The target is a Pleckstrin homology domain-containing protein from the bacterium Aurantimicrobium.

Target sequence: MPVVTLTNSTLHVEMSFWERVGSLSSNISIPLTSVVHATDDPTFIRHGLGFRVGGTGMPGFIAEGHFRKNGNRIFANWRRGEQVIVIELQGQKWDKLAIGCTDAKALATEINTAIAGLANN

Starting minibinder: DNLGYGLFIIYNILNQPQPQKYGDDDDDEDEEEEKKEAEKELEEVRPEYYSKLIKLLLEHLAAQ

Predicted complex (target, then binder):
């Protein structure tokens, strides 16, 4: 399962070897100033990914890779049994990240709180 | 432990001749246009994807 962390005003997505291979991606680092918001969207994997252009995909079981929907570049790394956090970006290679996690609501709250903290500085 | 998972992943990456629709979203509108755009992009990025796969595998071997 990928690990999403926040350090030094940066959002990190750290992945295991096989998660990186399966998604055709290195670990991801995004400045928090480029993060628009995060949501816990349990339907996003089923409805939001569009077409897989790279990586590994079996609907209902695994979504790891590069996806395209409505002109958006979407990176996903999710497996069955995980919750999903959807992180919307601006000015980055990806427009959205859809990342498997254990508590998407808590993680979305943490990310959105950090973004709000930046705006108040 | 992860040998079957690794083989499944590599097989999936190597055997993708065209973009694959993922999930069961509403496809009636703009799906054909989205597919055409995804096909064009896959043709452009496929060499990058193979290079990325090789790079990740070599980095793993170097760390062993």
């Amino acid at each position: 399962m990928p690990v999403v962390t926040l350090t030094n005003s940066t959002l990190h997505v750290e992945m295991s070897f096989w998660e990186r291979v399966g998604s055709l991606s290195s670990n991801i680092s995004i400045p928090l100033t480029s993060v628009v918001h995060a949501t816990d969207d349990p339907t996003f994997i089923r409805h939001g990914l569009g077409f897989r252009v790279g990586g590994t995909g079996m609907p209902g079981f695994i979504a790891e890779g590069h996806f395209r929907k409505n002109g958006n570049r979407i990176f996903a790394n999710w497996r069955r049994g995980e919750q999903v956090i959807v992180i919307e970006l601006q000015g980055q290679k990806w427009d959205k990240l859809a990342i498997g996690c254990t508590d998407a609501k808590a993680l979305a709250t943490e990310i959105n709180t950090a973004i709000a903290g930046l705006a108040n500085n | 432990d992860n040998l079957g998972y690794g083989l499944f992943i590599i097989y999936n990456i190597l055997n993708q001749p065209q973009p694959q629709k993922y999930g069961d979203d509403d496809d009636d509108e703009d799906e054909e246009e989205e597919k055409k755009e995804a096909e064009k992009e896959l043709e452009e990025v496929r060499p990058e994807y193979y290079s990325k796969l090789i790079k990740l595998l070599l980095e793993h071997l170097a760390a062993q």

All structures and binding effects here are computed predictions, not experimental measurements.

Problem: What does Lys21Tyr/Asp24Glu/Val45Thr do to the binder?

Solution: Predicted binding is essentially unchanged, and the parent sequence stays. In the loop, Tyr21 keeps lysine's contact with target Phe51 and adds target Gly50, while the longer Glu24 gains a salt bridge to target Arg46. Neither addition brings a visible net benefit.

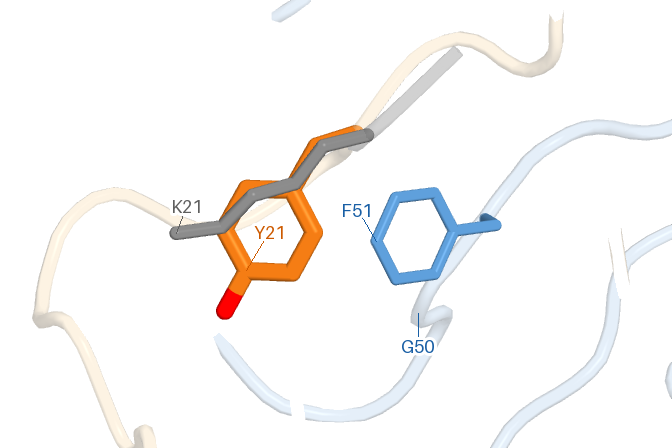
Lys21Tyr beside target Gly50 and Phe51, with the old side chain gray, the new one orange and target residues blue. Only one of the repeated predictions is pictured each time, with dashes for its possible hydrogen bonds; the text follows the consensus of the predictions, so the two can differ.

Problem: How does Ile9Ala/Lys21Tyr/Ser51Ala compare?

Solution: Predicted affinity rises, and this variant becomes the parent sequence. In the first helix, Ile9 lay against target Trp18, Val21 and Gly22; Ala9 meets target Thr56 instead. Binder position 51 makes no steady contact. The smaller residue at 9 may let the helix settle better, though its effect is not isolated.

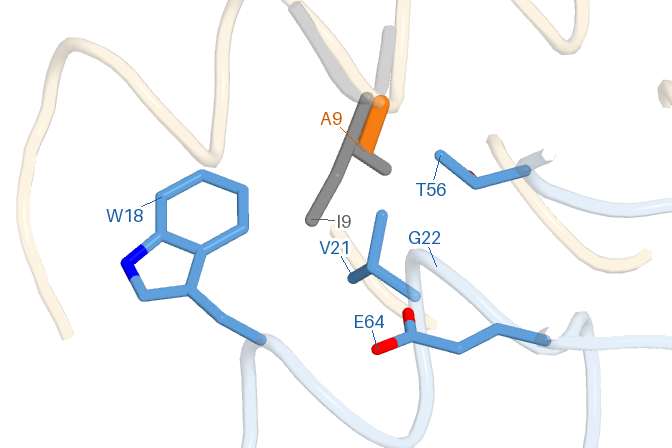
Ile9Ala with target Trp18, Val21, Gly22 and Thr56.

Problem: What follows from Gln20Leu/Tyr21Arg/Lys52Ile?

Solution: Predicted binding is reduced. Leu20 keeps the loop's backbone pairing with target Arg52 but loses glutamine's additional hydrogen bond. Ile52, in the second helix, loses the bond to target Ser26, while Arg21 still meets target Phe51. The missing polar contacts are a plausible cause.

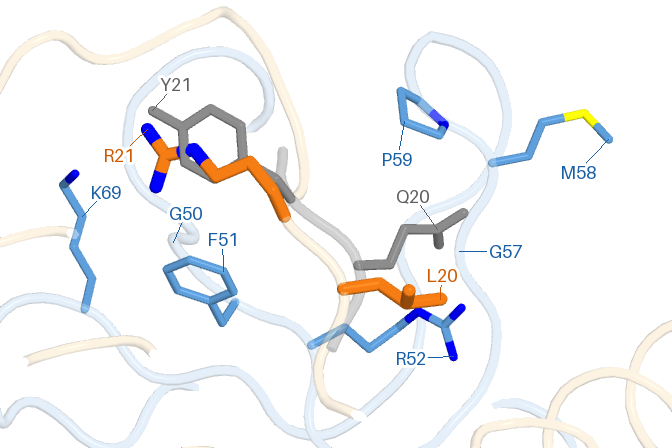
Gln20Leu and Tyr21Arg near target Phe51, Arg52 and Pro59.

Problem: How does Gln16Met/Gln20Tyr/Lys52Gln fare?

Solution: The variant is far less likely to bind, by the model, and has no reliable placement. It removes both loop glutamines that hydrogen-bond to target Arg52, which may unseat the loop.

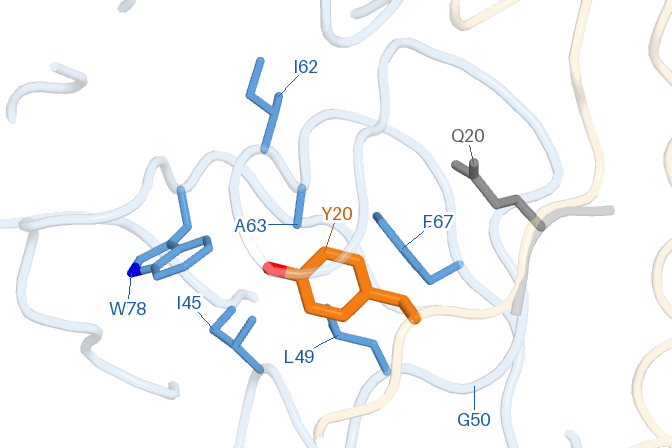
Gln20Tyr laid onto the parent's pose, with target Ile45, Leu49, Ile62 and Phe67.

Problem: What is the effect of Asp24Glu/Val45Thr/Tyr49Arg?

Solution: Predicted affinity rises sharply, making this the new parent sequence. In the second helix, Arg49 gives up tyrosine's contacts with target Gly54 and His66, keeps target Leu24 and hydrogen-bonds to the backbone of target Val53. Glu24 rests on target His47, and Thr45 grazes target Val53. Those two replacements appeared earlier in a neutral variant, so the long hydrogen-bond donor at 49 is the likeliest contributor.

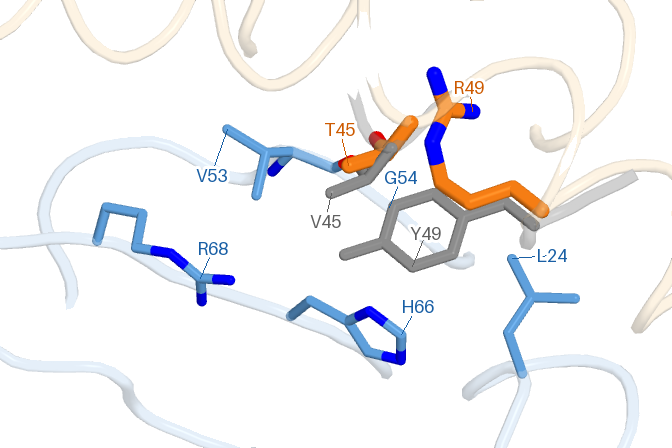
Tyr49Arg and Val45Thr near target Leu24, Val53 and His66.

Problem: What happens with Asn2Met/Ala9Asn/Lys35Ile?

Solution: Predicted binding is greatly reduced, and the complex is too uncertain to interpret. The replaced residues touched target Trp18, Thr56 and Phe51, respectively, but which change matters is unclear.

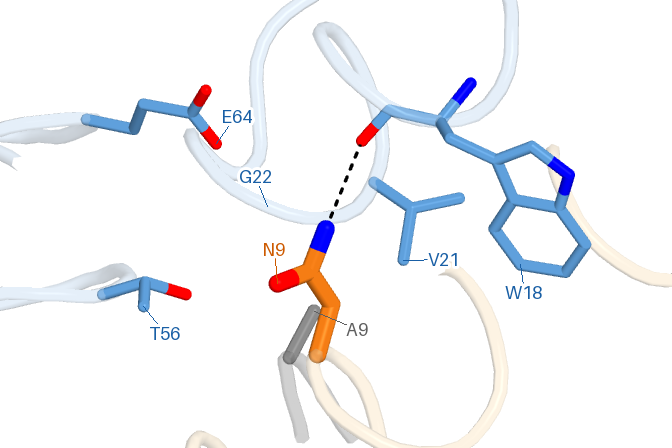
Ala9Asn near target Trp18, Val21 and Thr56.

Problem: Where does Glu34Val/Lys35Val/Lys52Thr stand?

Solution: It is far inferior by the score. Along the second helix, Val34 loses target Lys69 and the backbone bond to target Asn70, Val35 hardly reaches target Phe51, and Thr52 loses target Ser25 and Ser26. These branched side chains seem too short, and they also tend to destabilize helices.

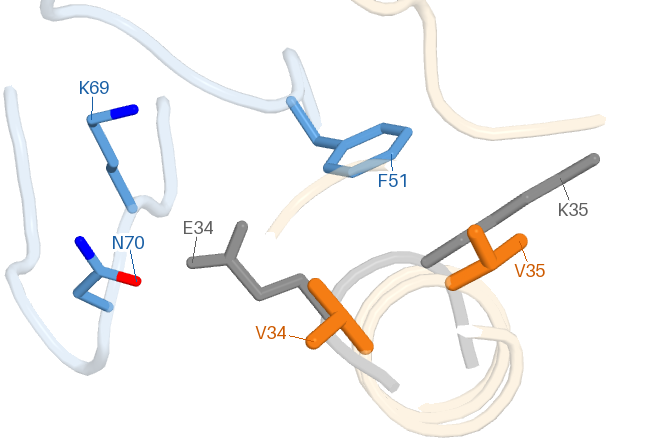
Glu34Val and Lys35Val with target Phe51, Lys69 and Asn70.

Problem: What does Gly6Ala/Asn12Gln/Gln20Glu bring?

Solution: Predicted affinity falls. Glu20 forms a salt bridge with target Arg52, and Ala6 rests on target Trp18. However, Gln12 loses target Thr56, and binder Tyr5 and Phe8 shed packing contacts. A disturbed first helix may outweigh the new charge pair.

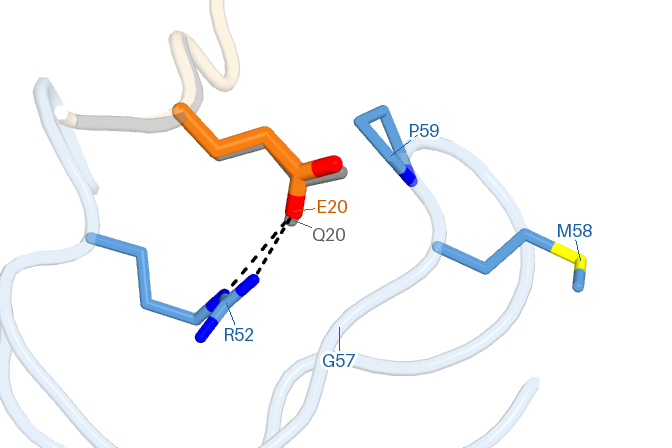
Gln20Glu with target Arg52, Gly57 and Pro59.

Problem: How does the binder respond to Gln16Asp/Glu41Tyr/His60Ile?

Solution: Predicted binding drops steeply. Asp16 trades hydrogen bonds to the side chain and backbone of target Arg52 for a salt bridge. Tyr41 adds packing against target Val53 but cannot pair charges with target Arg68, while Ile60 retains target Phe17. Either lost polar interaction could matter.

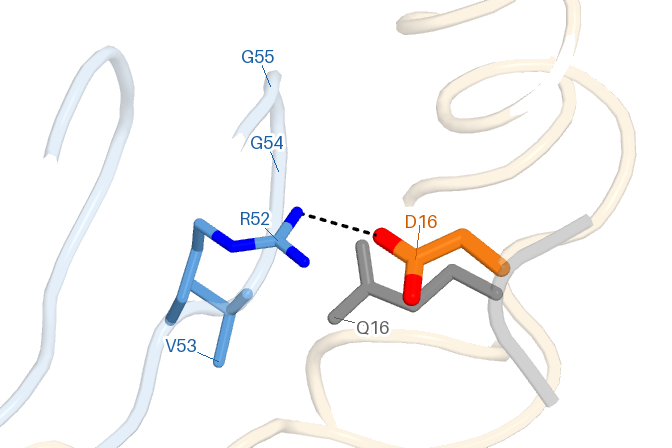
Gln16Asp beside target Arg52 and Val53.

Problem: What comes of Asn12Tyr/Glu34Thr/Arg49Pro?

Solution: By the model, binding becomes much less likely, with no dependable arrangement. The replaced residues hydrogen-bonded to the target backbone at Gly57, Asn70 and Val53, respectively. Proline may also kink the second helix.

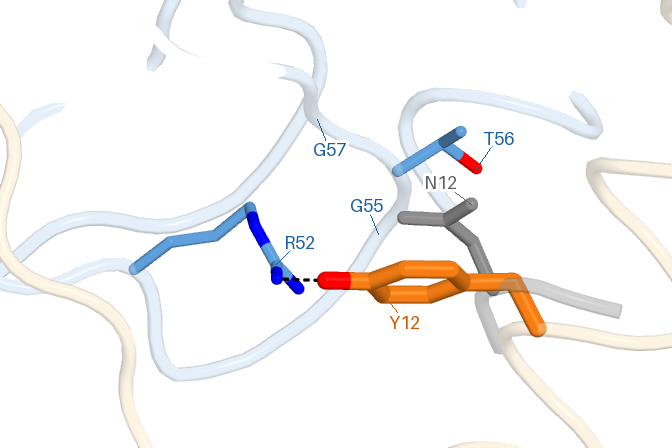
Asn12Tyr near target Arg52, Thr56 and Gly57.

Problem: How does Asn2Phe/Gln16Val/Thr45Met perform?

Solution: Predicted affinity falls heavily. Phe2 touches target Trp18 as asparagine did, but Val16 and Met45 have no lasting target contact. Valine's side chain cannot hydrogen-bond, so losing the grip on target Arg52 is a likely cost.

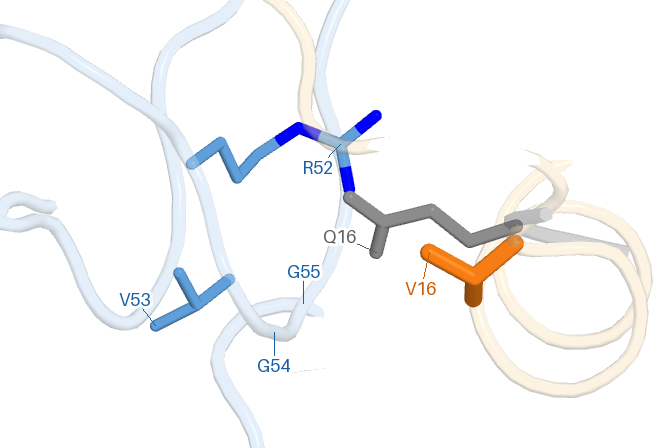
Gln16Val near target Arg52 and Val53.

Problem: What results from Glu34Thr/Lys35Arg/Ala38Leu?

Solution: The variant is markedly inferior by the score. All three second-helix positions still touch target Phe51, but Thr34 loses target Lys69 and Asn70. Leu38 extends to target Val53 and Arg68, possibly crowding binder Glu41, which stops packing against that arginine.

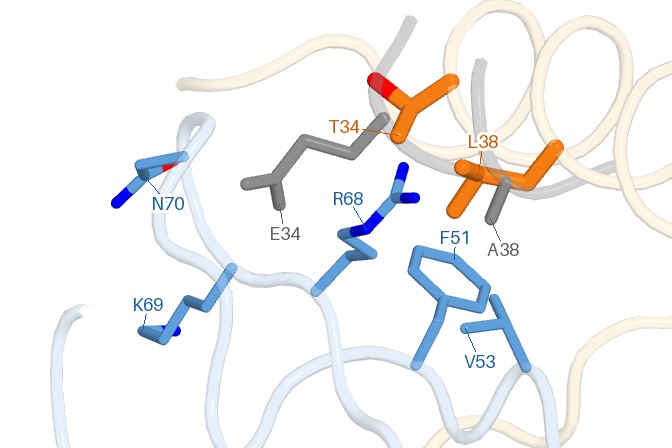
Ala38Leu and Glu34Thr with target Phe51, Val53, Arg68 and Asn70.

Problem: How does Ala9Ser/Pro19Ile/Ala38Leu turn out?

Solution: Predicted binding is strongly reduced. Ser9 adds a hydrogen bond to target Thr56, Ile19 keeps target Phe51, and Leu38 again reaches further. Yet binder Gln20 loses packing against target Arg52 and Pro59. Bulk at 38, or a loop lacking proline's rigidity, may shift the fit.

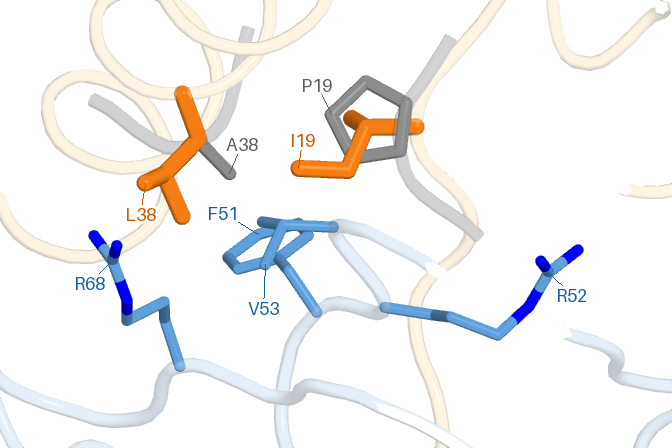
Ala38Leu and Pro19Ile near target Phe51, Arg52, Val53 and Arg68.

Problem: What is the result of Phe8Leu/Pro19Ala/Lys35Ala?

Solution: Predicted affinity falls a long way. Phe8 covered target Thr56, Met58 and Ile62, whereas Leu8 only brushes the methionine, suggesting that this patch suits a broad ring. Ala19 makes only glancing contacts, though Ala35 keeps target Phe51.

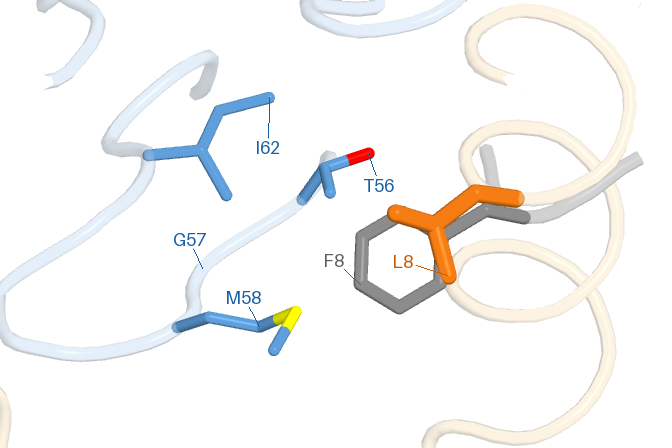
Phe8Leu with target Thr56, Met58 and Ile62.

Problem: What changes with Gly6Val/Lys35Leu/Thr45Phe?

Solution: This variant is much less likely to bind, by the model, and its position on the target is unresolved. Gly6 and Thr45 only skimmed target Trp18 and Val53, so larger replacements may lack room, but no contacts confirm this.

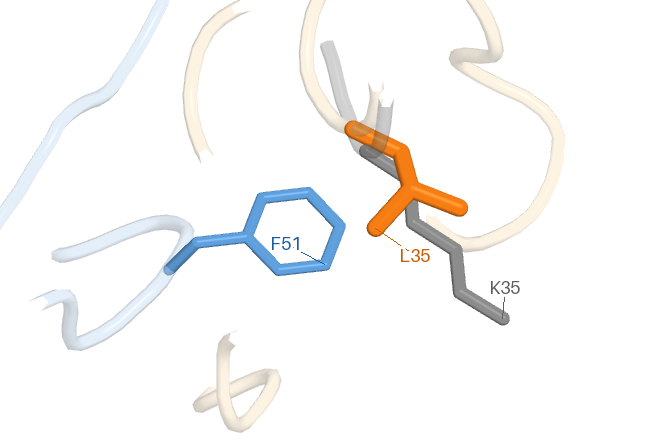
Lys35Leu beside target Phe51.

Problem: How does Gln20Met/Ala38Glu/Arg49Tyr measure up?

Solution: It is far inferior by the score, with no trustworthy docking. It removes polar partners of target Arg52 and Val53 and puts a charge beside target Phe51. Earlier designs dock with Tyr49, so that reversal alone is unlikely to explain the lost placement.

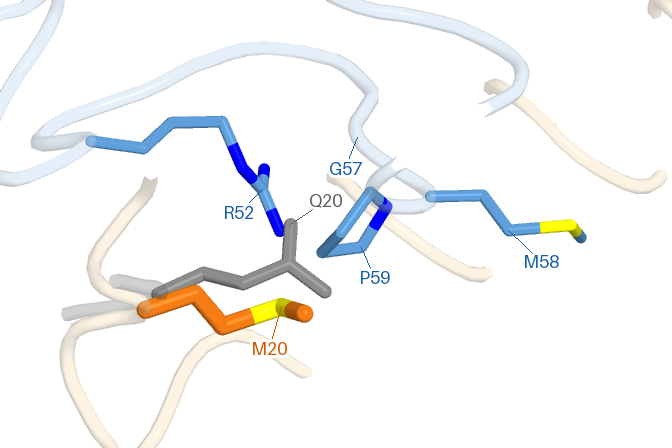
Gln20Met near target Arg52, Gly57 and Pro59.

Problem: What does Gly6Glu/Ala9Leu/Gln16Glu do?

Solution: Predicted binding is severely reduced. Glu6 and Leu9 engage target Trp18, but binder Asn2 and Tyr5 lose it, suggesting that added bulk displaces the first helix. Like aspartate, Glu16 forms a salt bridge with target Arg52 without glutamine's backbone bond.

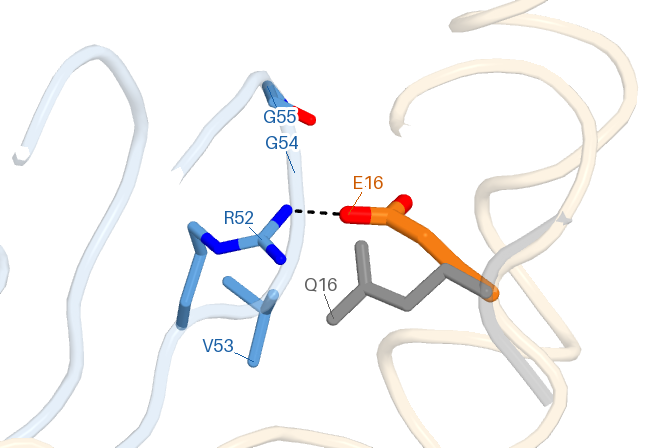
Gln16Glu beside target Arg52 and Val53.

Problem: How does Glu34Lys/Leu53Phe/Leu56Tyr compare?

Solution: Predicted affinity falls substantially. Lys34 hydrogen-bonds to target Asn70 but leaves target Phe51 and Lys69. Phe53 rests on target Val21, while Tyr56 reaches target Ser25 and Ser26 and binder Lys52 loses both. The new ring may simply displace a useful neighbour.

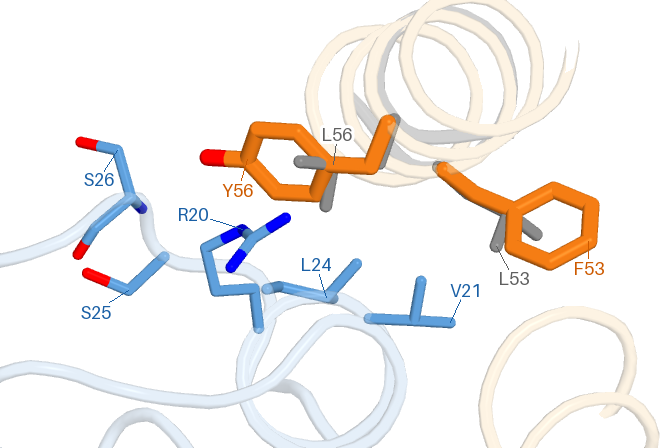
Leu56Tyr and Leu53Phe with target Val21, Leu24, Ser25 and Ser26.

The best design by prediction carries Ile9Ala/Lys21Tyr/Asp24Glu/Val45Thr/Tyr49Arg/Ser51Ala. It is far superior to the start by the score, and its interface is modelled with confidence.

Final sequence: DNLGYGLFAIYNILNQPQPQYYGEDDDDEDEEEEKKEAEKELEETRPERYAKLIKLLLEHLAAQ

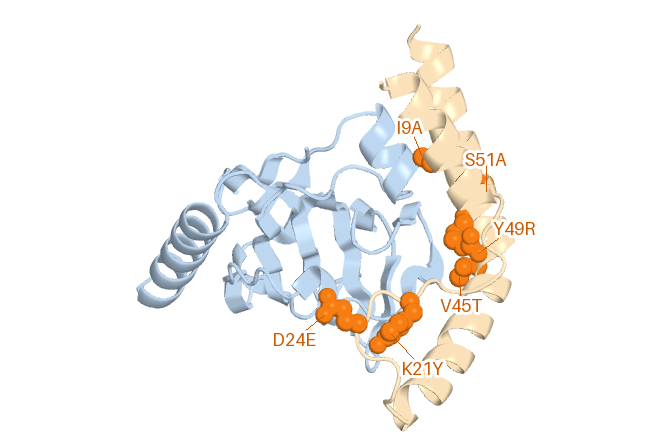
The final complex, with the target pale blue, the binder pale orange and side chains that differ from the start as orange spheres.

Because replacements come in groups, preferences at single positions remain inferences. In the binder's first helix, the predictions favor small residues at 6 and 9, aromatic Tyr5 against target Trp18, and Phe8 over target Met58 and Ile62. Around target Arg52 they favor neutral amides at binder positions 12, 16 and 20. Binder Tyr22, never replaced, occupies a hydrophobic patch formed by target Leu49, Pro59, Ile62 and Phe67.

Binder Pro19, Tyr21, Lys35 and compact Ala38 surround target Phe51. Along the second helix, the predictions favor long polar side chains: Glu34 for target Asn70, Glu41 for target Arg68, Arg49 for the backbone of target Val53, and Lys52 for target Ser26.

They disfavor swapping the loop glutamines for acidic or hydrophobic residues, shortening the long polar side chains, and adding bulk that gains contacts at a neighbour's expense.